# Side-chain substitutions in a minibinder for glycine cleavage system H protein

The starting design is a 78-residue, three-helix minibinder modeled against glycine cleavage system H protein from Saccharomycetales. All structures and binding effects described here come from computation and have not been checked by experiment.

Target sequence: MLATALRTTARLAVPRVAAPALRVRAVPAMGMRFYSSELNKSALPFTHSANPTIKYSEEHEWIAAHEDGTAFIGITKYAADALGDATYVEVPEEGREFEKGESIGSVESVKSASELYSPVSGEVIRGNEELADNPATVNSDPAGDGWFAHVKLSDKSELDELMSIEAYEEFIKN

Starting binder sequence: PEIDEEYMERRRRQMEALMEAYREGGLSEREARKRVYRILARMLDRFLERHGGNEELGDIFAERMVRAFERFLERRRQ

Folding the sequences together gives this model.
Amino acid sequence: MLATALRTTARLAVPRVAAPALRVRAVPAMGMRFYSSELNKSALPFTHSANPTIKYSEEHEWIAAHEDGTAFIGITKYAADALGDATYVEVPEEGREFEKGESIGSVESVKSASELYSPVSGEVIRGNEELADNPATVNSDPAGDGWFAHVKLSDKSELDELMSIEAYEEFIKN
Amino acid sequence: PEIDEEYMERRRRQMEALMEAYREGGLSEREARKRVYRILARMLDRFLERHGGNEELGDIFAERMVRAFERFLERRRQ
């Protein structure tokens, strides 16, 4: 009964509809130096590989894939800047299976909300609950401690369909 | 039925921080409450996914979260 009432109340407080992807327009040249999408390698948690395969999606996700078949997934600095100060983060539950393009998380700010769409298929090893506890990390360290999901890849060939950092940085210029 | 207390504590802290962020972002208490309740419903959906759709556990989760939120709001007013 209470769960039903909570859902009814929540529907009356109509949320901003999550777009299929966060569409981020190019930011005009300003005092901000370089929209760098490079990962902060020293901040990548739980890595035992010196040279992960790093790729980017058109949905503004990054993935750092290791030789042992595991990977970390997050959103790019470009996406985090466009979102604004994050107030709430959903991370995926351990053991959840998912396919490429499926939503495995979400981020909200005062002004907007976005779904995190997985660039690959796999199974969730764990979500970053420390990110959920401190959403501001999405903005302060999106390409490091701001990772959303640690996953086991089911199809490594999907990485070949994703963009290099060079391609991604050209993509966000329009 | 048993709920992981660490999980509950994390969700409660998220909820409280969210309310603070909305108020600091300029939303009235009424507007901020509406948004927090929407997020609680999403938390309930994730909780149910975690627990195989167990409605009894979902009711316990929802009741505890709503009570914790209302107590948090009461403390803010003091």
């Amino acid at each position: 009964m209470l769960a039903t009432a909570l859902r009814t109340t929540a529907r009356l407080a109509v949320p901003r509809v999550a777009a299929p992807a966060l569409r981020v327009r190019a930011v005009p040249a300003m005092g901000m130096r370089f929209y760098s999408s490079e990962l902060n390698k020293s901040a990548l948690p739980f890595t035992h590989s010196a040279n992960p395969t790093i790729k980017y999606s058109e949905e503004h996700e990054w993935i750092a894939a290791h030789e042992d078949g595991t990977a970390f997934i997050g959103i790019t600095k470009y996406a985090a800047d466009a979102l604004g100060d994050a107030t709430y983060v959903e991370v995926p539950e351990e053991g959840r299976e998912f396919e490429k393009g499926e939503s495995i998380g979400s981020v909200e700010s005062v002004k907007s909300a976005s779904e995190l769409y997985s660039p690959v298929s796999g199974e969730v090893i764990r979500g970053n609950e420390e990110l959920a506890d401190n959403p501001a990390t999405v903005n302060s360290d999106p390409a490091g401690d701001g990772w959303f999901a640690h996953v086991k890849l089911s199809d490594k060939s999907e990485l070949d369909e994703l963009m290099s950092i060079e391609a991604y940085e050209e993509f966000i210029k329009n | 039925p048993e709920i992981d207390e660490e999980y509950m504590e994390r969700r409660r802290r998220q909820m409280e921080a969210l309310m603070e962020a909305y108020r600091e972002g300029g939303l009235s208490e009424r507007e901020a409450r509406k948004r927090v309740y929407r997020i609680l419903a999403r938390m309930l959906d994730r909780f149910l996914e975690r627990h195989g759709g167990n409605e009894e556990l979902g009711d316990i989760f929802a009741e505890r979260m709503v009570r914790a939120f209302e107590r948090f709001l009461e403390r803010r007013r003091q």

Binder helix 1 reaches the target's acidic E129 and D133 and lies against its T87. Helix 2 runs past the target's N-terminal helix and strands, offering nonpolar side chains to target L6 and Y88 and arginines to target E90, E93, E108 and E115. Helix 3 meets target L2 and A3.

## M43K/V66F

What happens when M43K in binder helix 2 is paired with V66F in helix 3?

The pair is predicted to be severely damaging. Binder M43 rested against target Y88 and V66 grazed target L6, but the mutant cannot be placed reliably. A charge beside the aromatic ring or crowding by phenylalanine could be responsible, and the two effects cannot be separated.

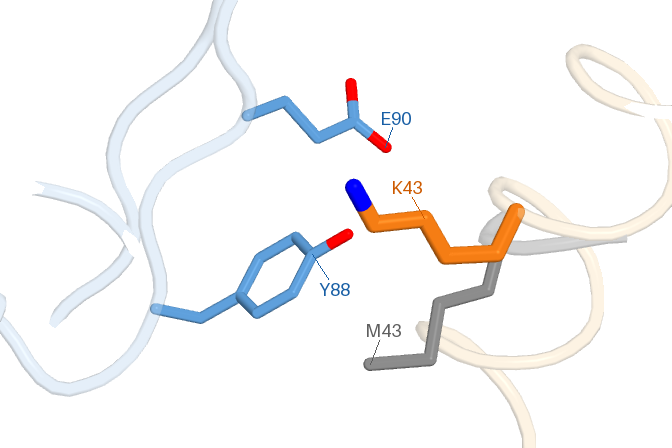
M43K overlaid on the earlier pose near target Y88 and E90, with the old side chain gray, the new one orange and target residues blue. In every panel, a dashed line is a polar contact in that particular model; the discussion ignores those that don't recur across predictions.

## L40F/R46Y

How does the binder fare with two aromatic substitutions in helix 2, L40F/R46Y?

It is inferior by the score. Binder L40 lay against target L6, and R46 formed a salt bridge with target E90. The mutant's position is uncertain. Tyrosine cannot preserve that charge pairing, though the bulkier phenylalanine may also contribute.

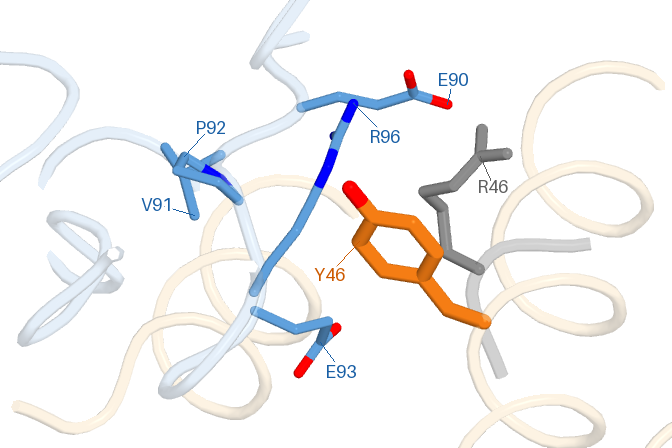
R46Y overlaid on the earlier pose, with target E90, V91, P92, E93 and R96.

## R10T/R42Y

What follows from R10T/R42Y, which replaces arginines in binder helices 1 and 2?

The prediction is that this is damaging. Binder R10 paired with target D133 and hydrogen-bonded to the E129 backbone, while binder R42 bridged target E90 and E115. No dependable binding arrangement emerges, plausibly because two acidic patches lose a partner at once.

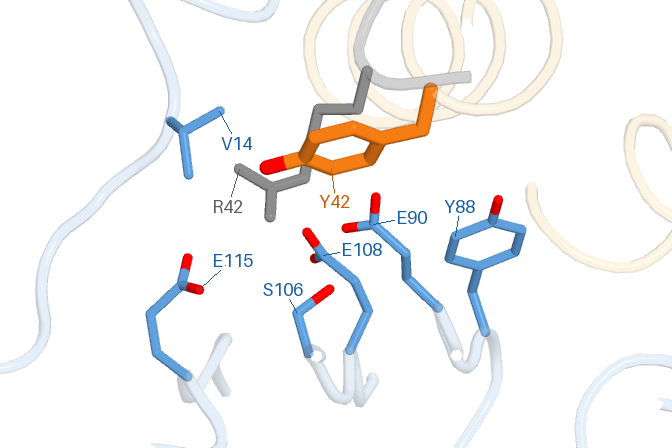
R42Y with target V14, Y88, E90, S106, E108 and E115.

## E9D

Does shortening an acidic side chain in binder helix 1, E9D, make a difference?

E9D is predicted to be advantageous, and the mutant becomes the best design so far. Neither residue touches the target consistently. Binder Y7 gains contact with target E93, so the benefit may be indirect, but the contacts at position 9 do not explain it.

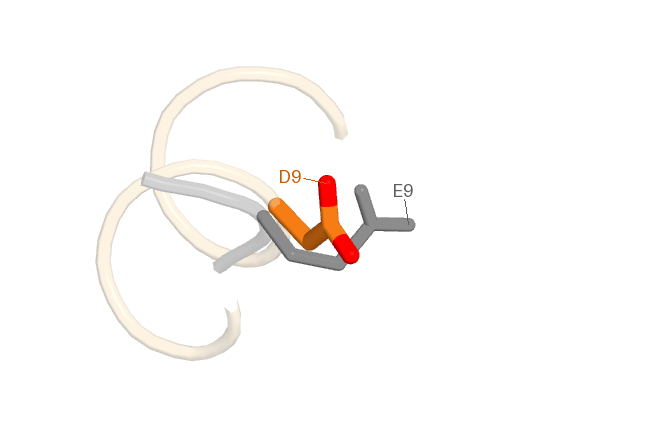
E9D, with no target residue close enough to be drawn.

## L40K

With D9 in place, what does L40K do in binder helix 2?

This mutant is inferior by the score. Leucine nestled against target L6, which lysine only brushes. Binder A41 gains contact with target L6 and A10, and binder R10 pairs with target E129, but the binder's Y7 loses target E93 and its Q14 loses a hydrogen bond to the target V89 backbone. A charged side chain probably makes a poor neighbor for L6.

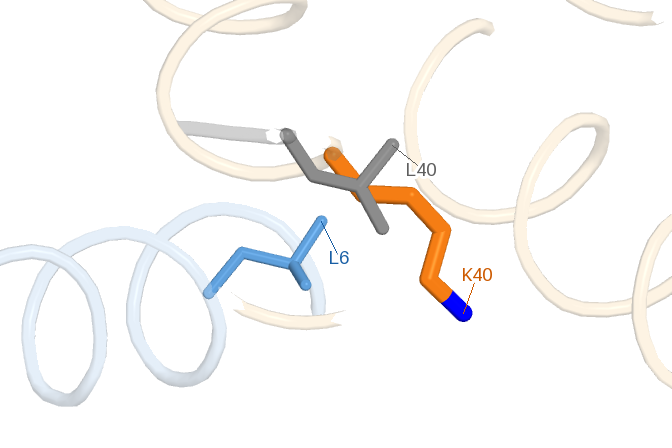
L40K beside target L6.

## D59N

What is the effect of removing a charge from binder helix 3 with D59N?

The substitution is predicted to be damaging. Aspartate hydrogen-bonded to the backbone of target A3. Asparagine keeps that bond, adds one to the target M1 backbone and sits closer against A3. Elsewhere, binder R10 pairs with target E129, while binder Y7 and Q14 lose contact with target E93 and Y88, respectively. Extra local contacts need not improve the whole interface.

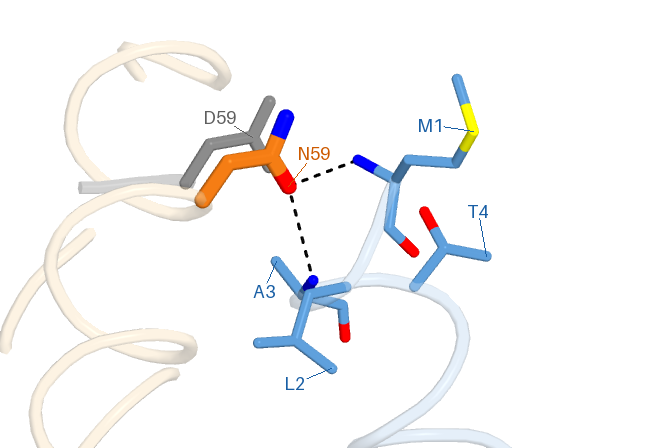
D59N with target M1, L2, A3 and T4.

## R42M

How does R42M, in the middle of binder helix 2, compare with the best design so far?

It is far inferior by the score. The arginine made salt bridges with target E90 and E115, and with methionine the binder finds no reliable placement. Methionine is long and flexible but neutral, which suggests that the positive charge matters here.

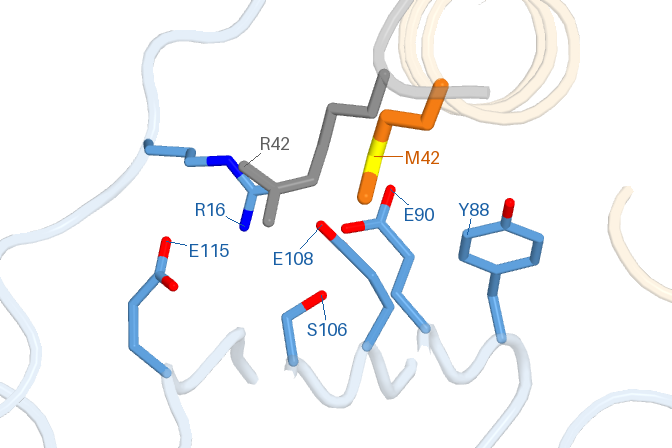
R42M with target R16, Y88, E90, S106, E108 and E115.

## R11P/R13E

What comes of R11P/R13E in binder helix 1?

The combination is predicted to be highly damaging. Binder R11 paired with target E129, and R13 just reached target D133. The mutant's docking is unresolved. Proline may disrupt the helix as well as removing a salt bridge, and glutamate may repel D133, but neither is tested alone.

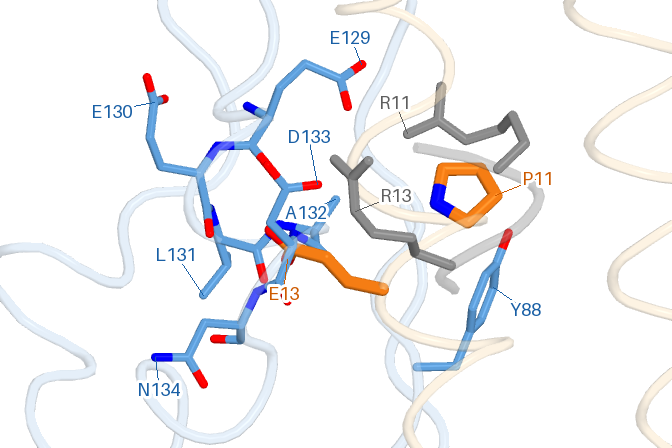
R11P/R13E overlaid on the earlier pose, with target Y88 and E129 through N134.

## L44A

What does trimming a side chain in binder helix 2 with L44A do?

By the score, the mutant is inferior. Leucine fitted against target A3, L6 and R7, whereas alanine only skims R7. Binder D59 also loses its hydrogen bond to target A3, although binder R46 gains one to the target V91 backbone. Alanine seems too small to cover this face of the target helix.

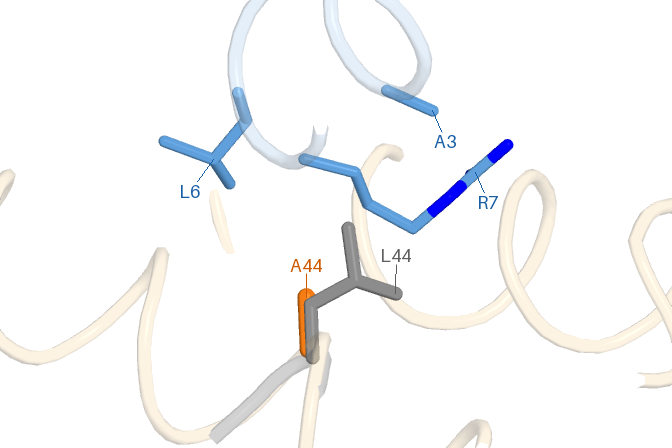
L44A with target A3, L6 and R7.

## R35L

How is binding expected to respond to R35L, early in binder helix 2?

R35L is predicted to be very damaging. Arginine hydrogen-bonded to the backbone of target V110, and the leucine mutant has no trustworthy bound position. Leucine's side chain cannot donate a hydrogen bond, so this loop probably loses an anchor.

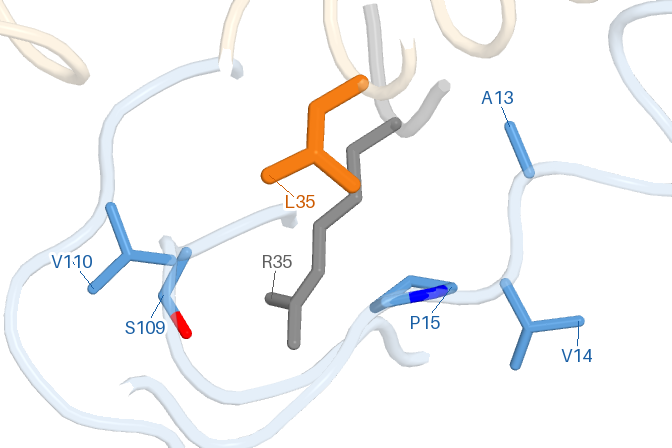
R35L with target A13, V14, P15, S109 and V110.

## V66L

What does the slightly larger side chain of V66L do in binder helix 3?

The mutant is superior by the score and becomes the best design so far, carrying E9D/V66L. Valine lightly touched target L6, and leucine lightly touches both L2 and L6. The added reach may suit this nonpolar patch. Given M43K/V66F, there is no evidence that still more bulk helps.

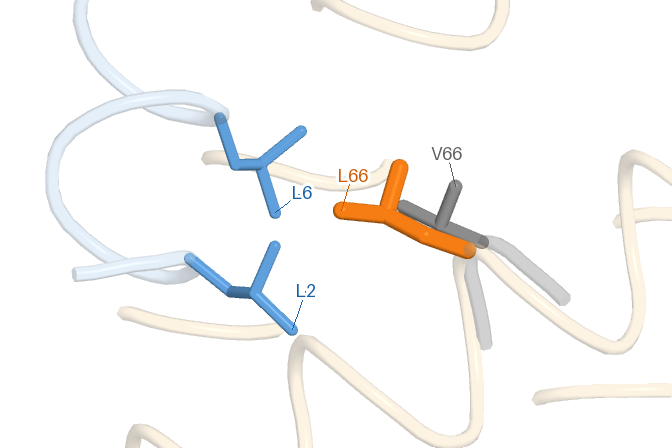
V66L with target L2 and L6.

## L18A/A41V

What results from L18A/A41V, which shrinks one side chain in binder helix 1 and enlarges one in helix 2?

The pair is predicted to be strongly advantageous, and both substitutions join the best design so far. Binder L18 had come to lie against target Y88, while A18 only grazes T87 and Y88. Binder A41 scarcely reached target L6 and A10, while V41 fits against L6, R7 and A10. New hydrogen bonds link binder Y22 to target T87 and binder R35 to the target S109 backbone. Valine may fill a gap while alanine lets helix 1 settle, but neither can be credited alone.

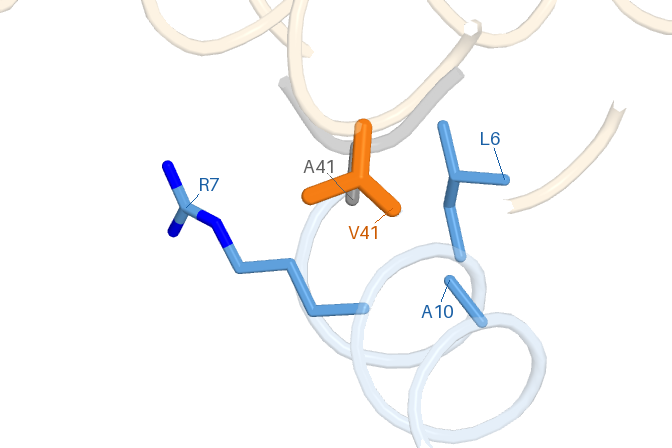
A41V with target L6, R7 and A10.

## R42E

How does this updated binder respond to a charge reversal in helix 2, R42E?

The mutant is greatly inferior by the score. Binder R42 bridged target E90 and E115 and hydrogen-bonded to S106, despite lying near the target's positive R16. With glutamate, no convincing complex is modeled. As with the tyrosine and methionine mutants, the likely problem is an acidic patch left without its positive partner, now compounded by repulsion.

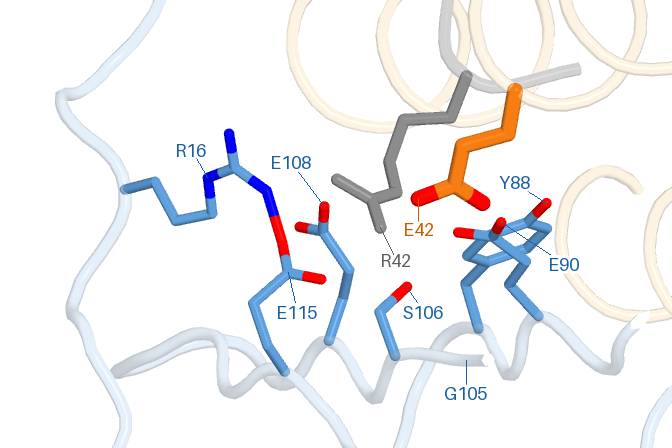
R42E overlaid on the earlier pose, with target R16, Y88, E90, G105, S106, E108 and E115.

## I39W

What happens when I39W puts tryptophan into binder helix 2?

It is predicted to be severely damaging. Isoleucine sat against target Y88, and the mutant cannot be positioned with confidence. The broad double ring may not fit that space.

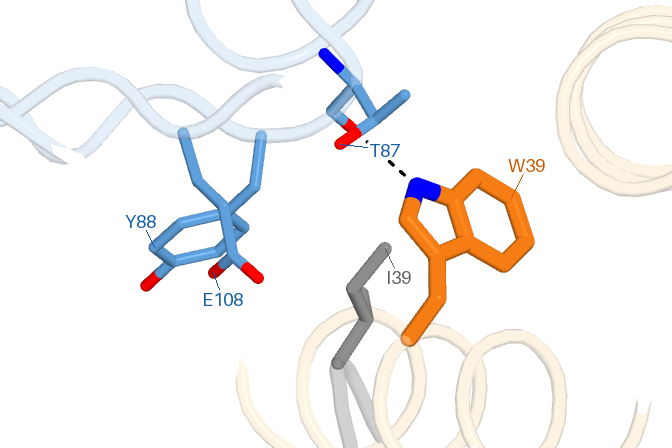
I39W with target T87, Y88 and E108.

## I39Y

And how does tyrosine fare at the same binder position, in I39Y?

This mutant is also far inferior by the score. Again a well-defined complex, with isoleucine against target Y88, gives way to an uncertain one. Together, the two results suggest that the site suits a compact aliphatic side chain better than an aromatic ring.

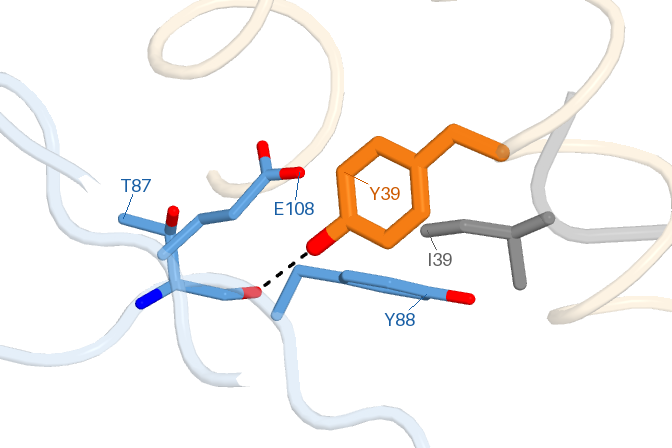
I39Y with target T87, Y88 and E108.

## R35Y/E63V

What is the result of combining R35Y in binder helix 2 with E63V in helix 3?

The prediction is that the pair is heavily damaging. Binder R35 hydrogen-bonded to the backbone of target S109 and V110, which tyrosine merely brushes. Position 63 makes no consistent contact before or after. The binder shifts, its Y7 leaves target E93, and its E49 loses a salt bridge with target R96. Losing arginine's hydrogen bonds would fit the R35L result, though E63V may contribute.

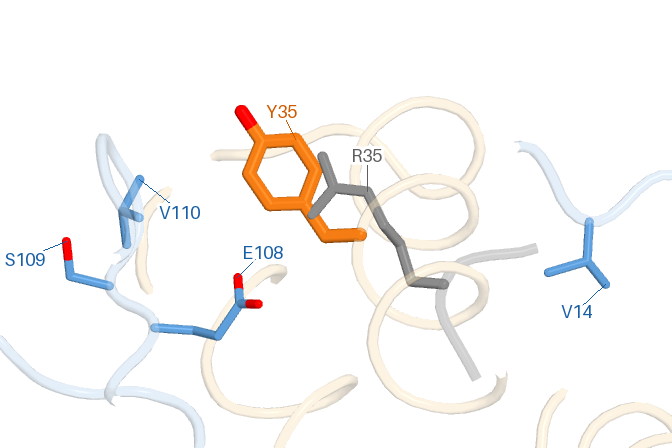
R35Y with target V14, E108, S109 and V110.

## The final design

The best design overall carries E9D/L18A/A41V/V66L. It is far superior to the start by the score, and its interface is predicted with confidence.

Final binder sequence: PEIDEEYMDRRRRQMEAAMEAYREGGLSEREARKRVYRILVRMLDRFLERHGGNEELGDIFAERMLRAFERFLERRRQ

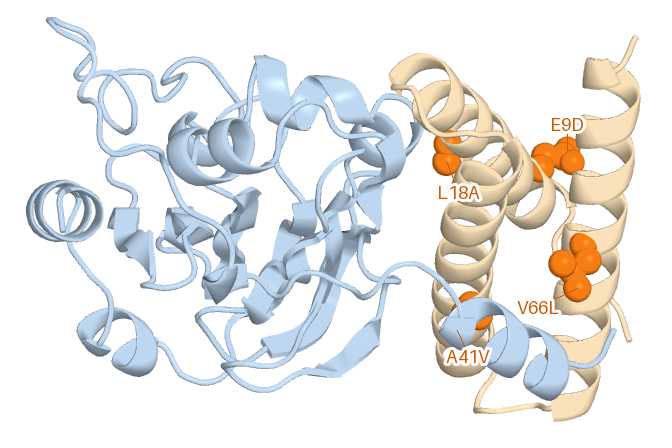
The whole final complex, with the target pale blue, the binder pale orange and side chains that differ from the start as orange spheres.

## What the target wants from a binder

The predictions favor positive side chains facing the target's acidic residues, most clearly binder R42 between target E90 and E115. The binder's R10, R11, R38, R46 and R50 also form modeled salt bridges, but none was replaced alone. Binder position 35 appears to need a long hydrogen-bond donor, such as arginine, for the backbone of the target's S109–V110 loop.

Aliphatic side chains are favored elsewhere: binder L40, V41, L44 and L66 along the target's N-terminal helix, and binder I39 and M43 against target Y88. Binder A18 is supported only together with V41. Aspartate is preferred to glutamate at binder position 9 and to asparagine at 59, for reasons the local contacts leave unclear.

On the binder, the predictions argue against neutral or negative residues at 42, leucine and probably tyrosine at 35, aromatic rings at 39, lysine at 40 and alanine at 44.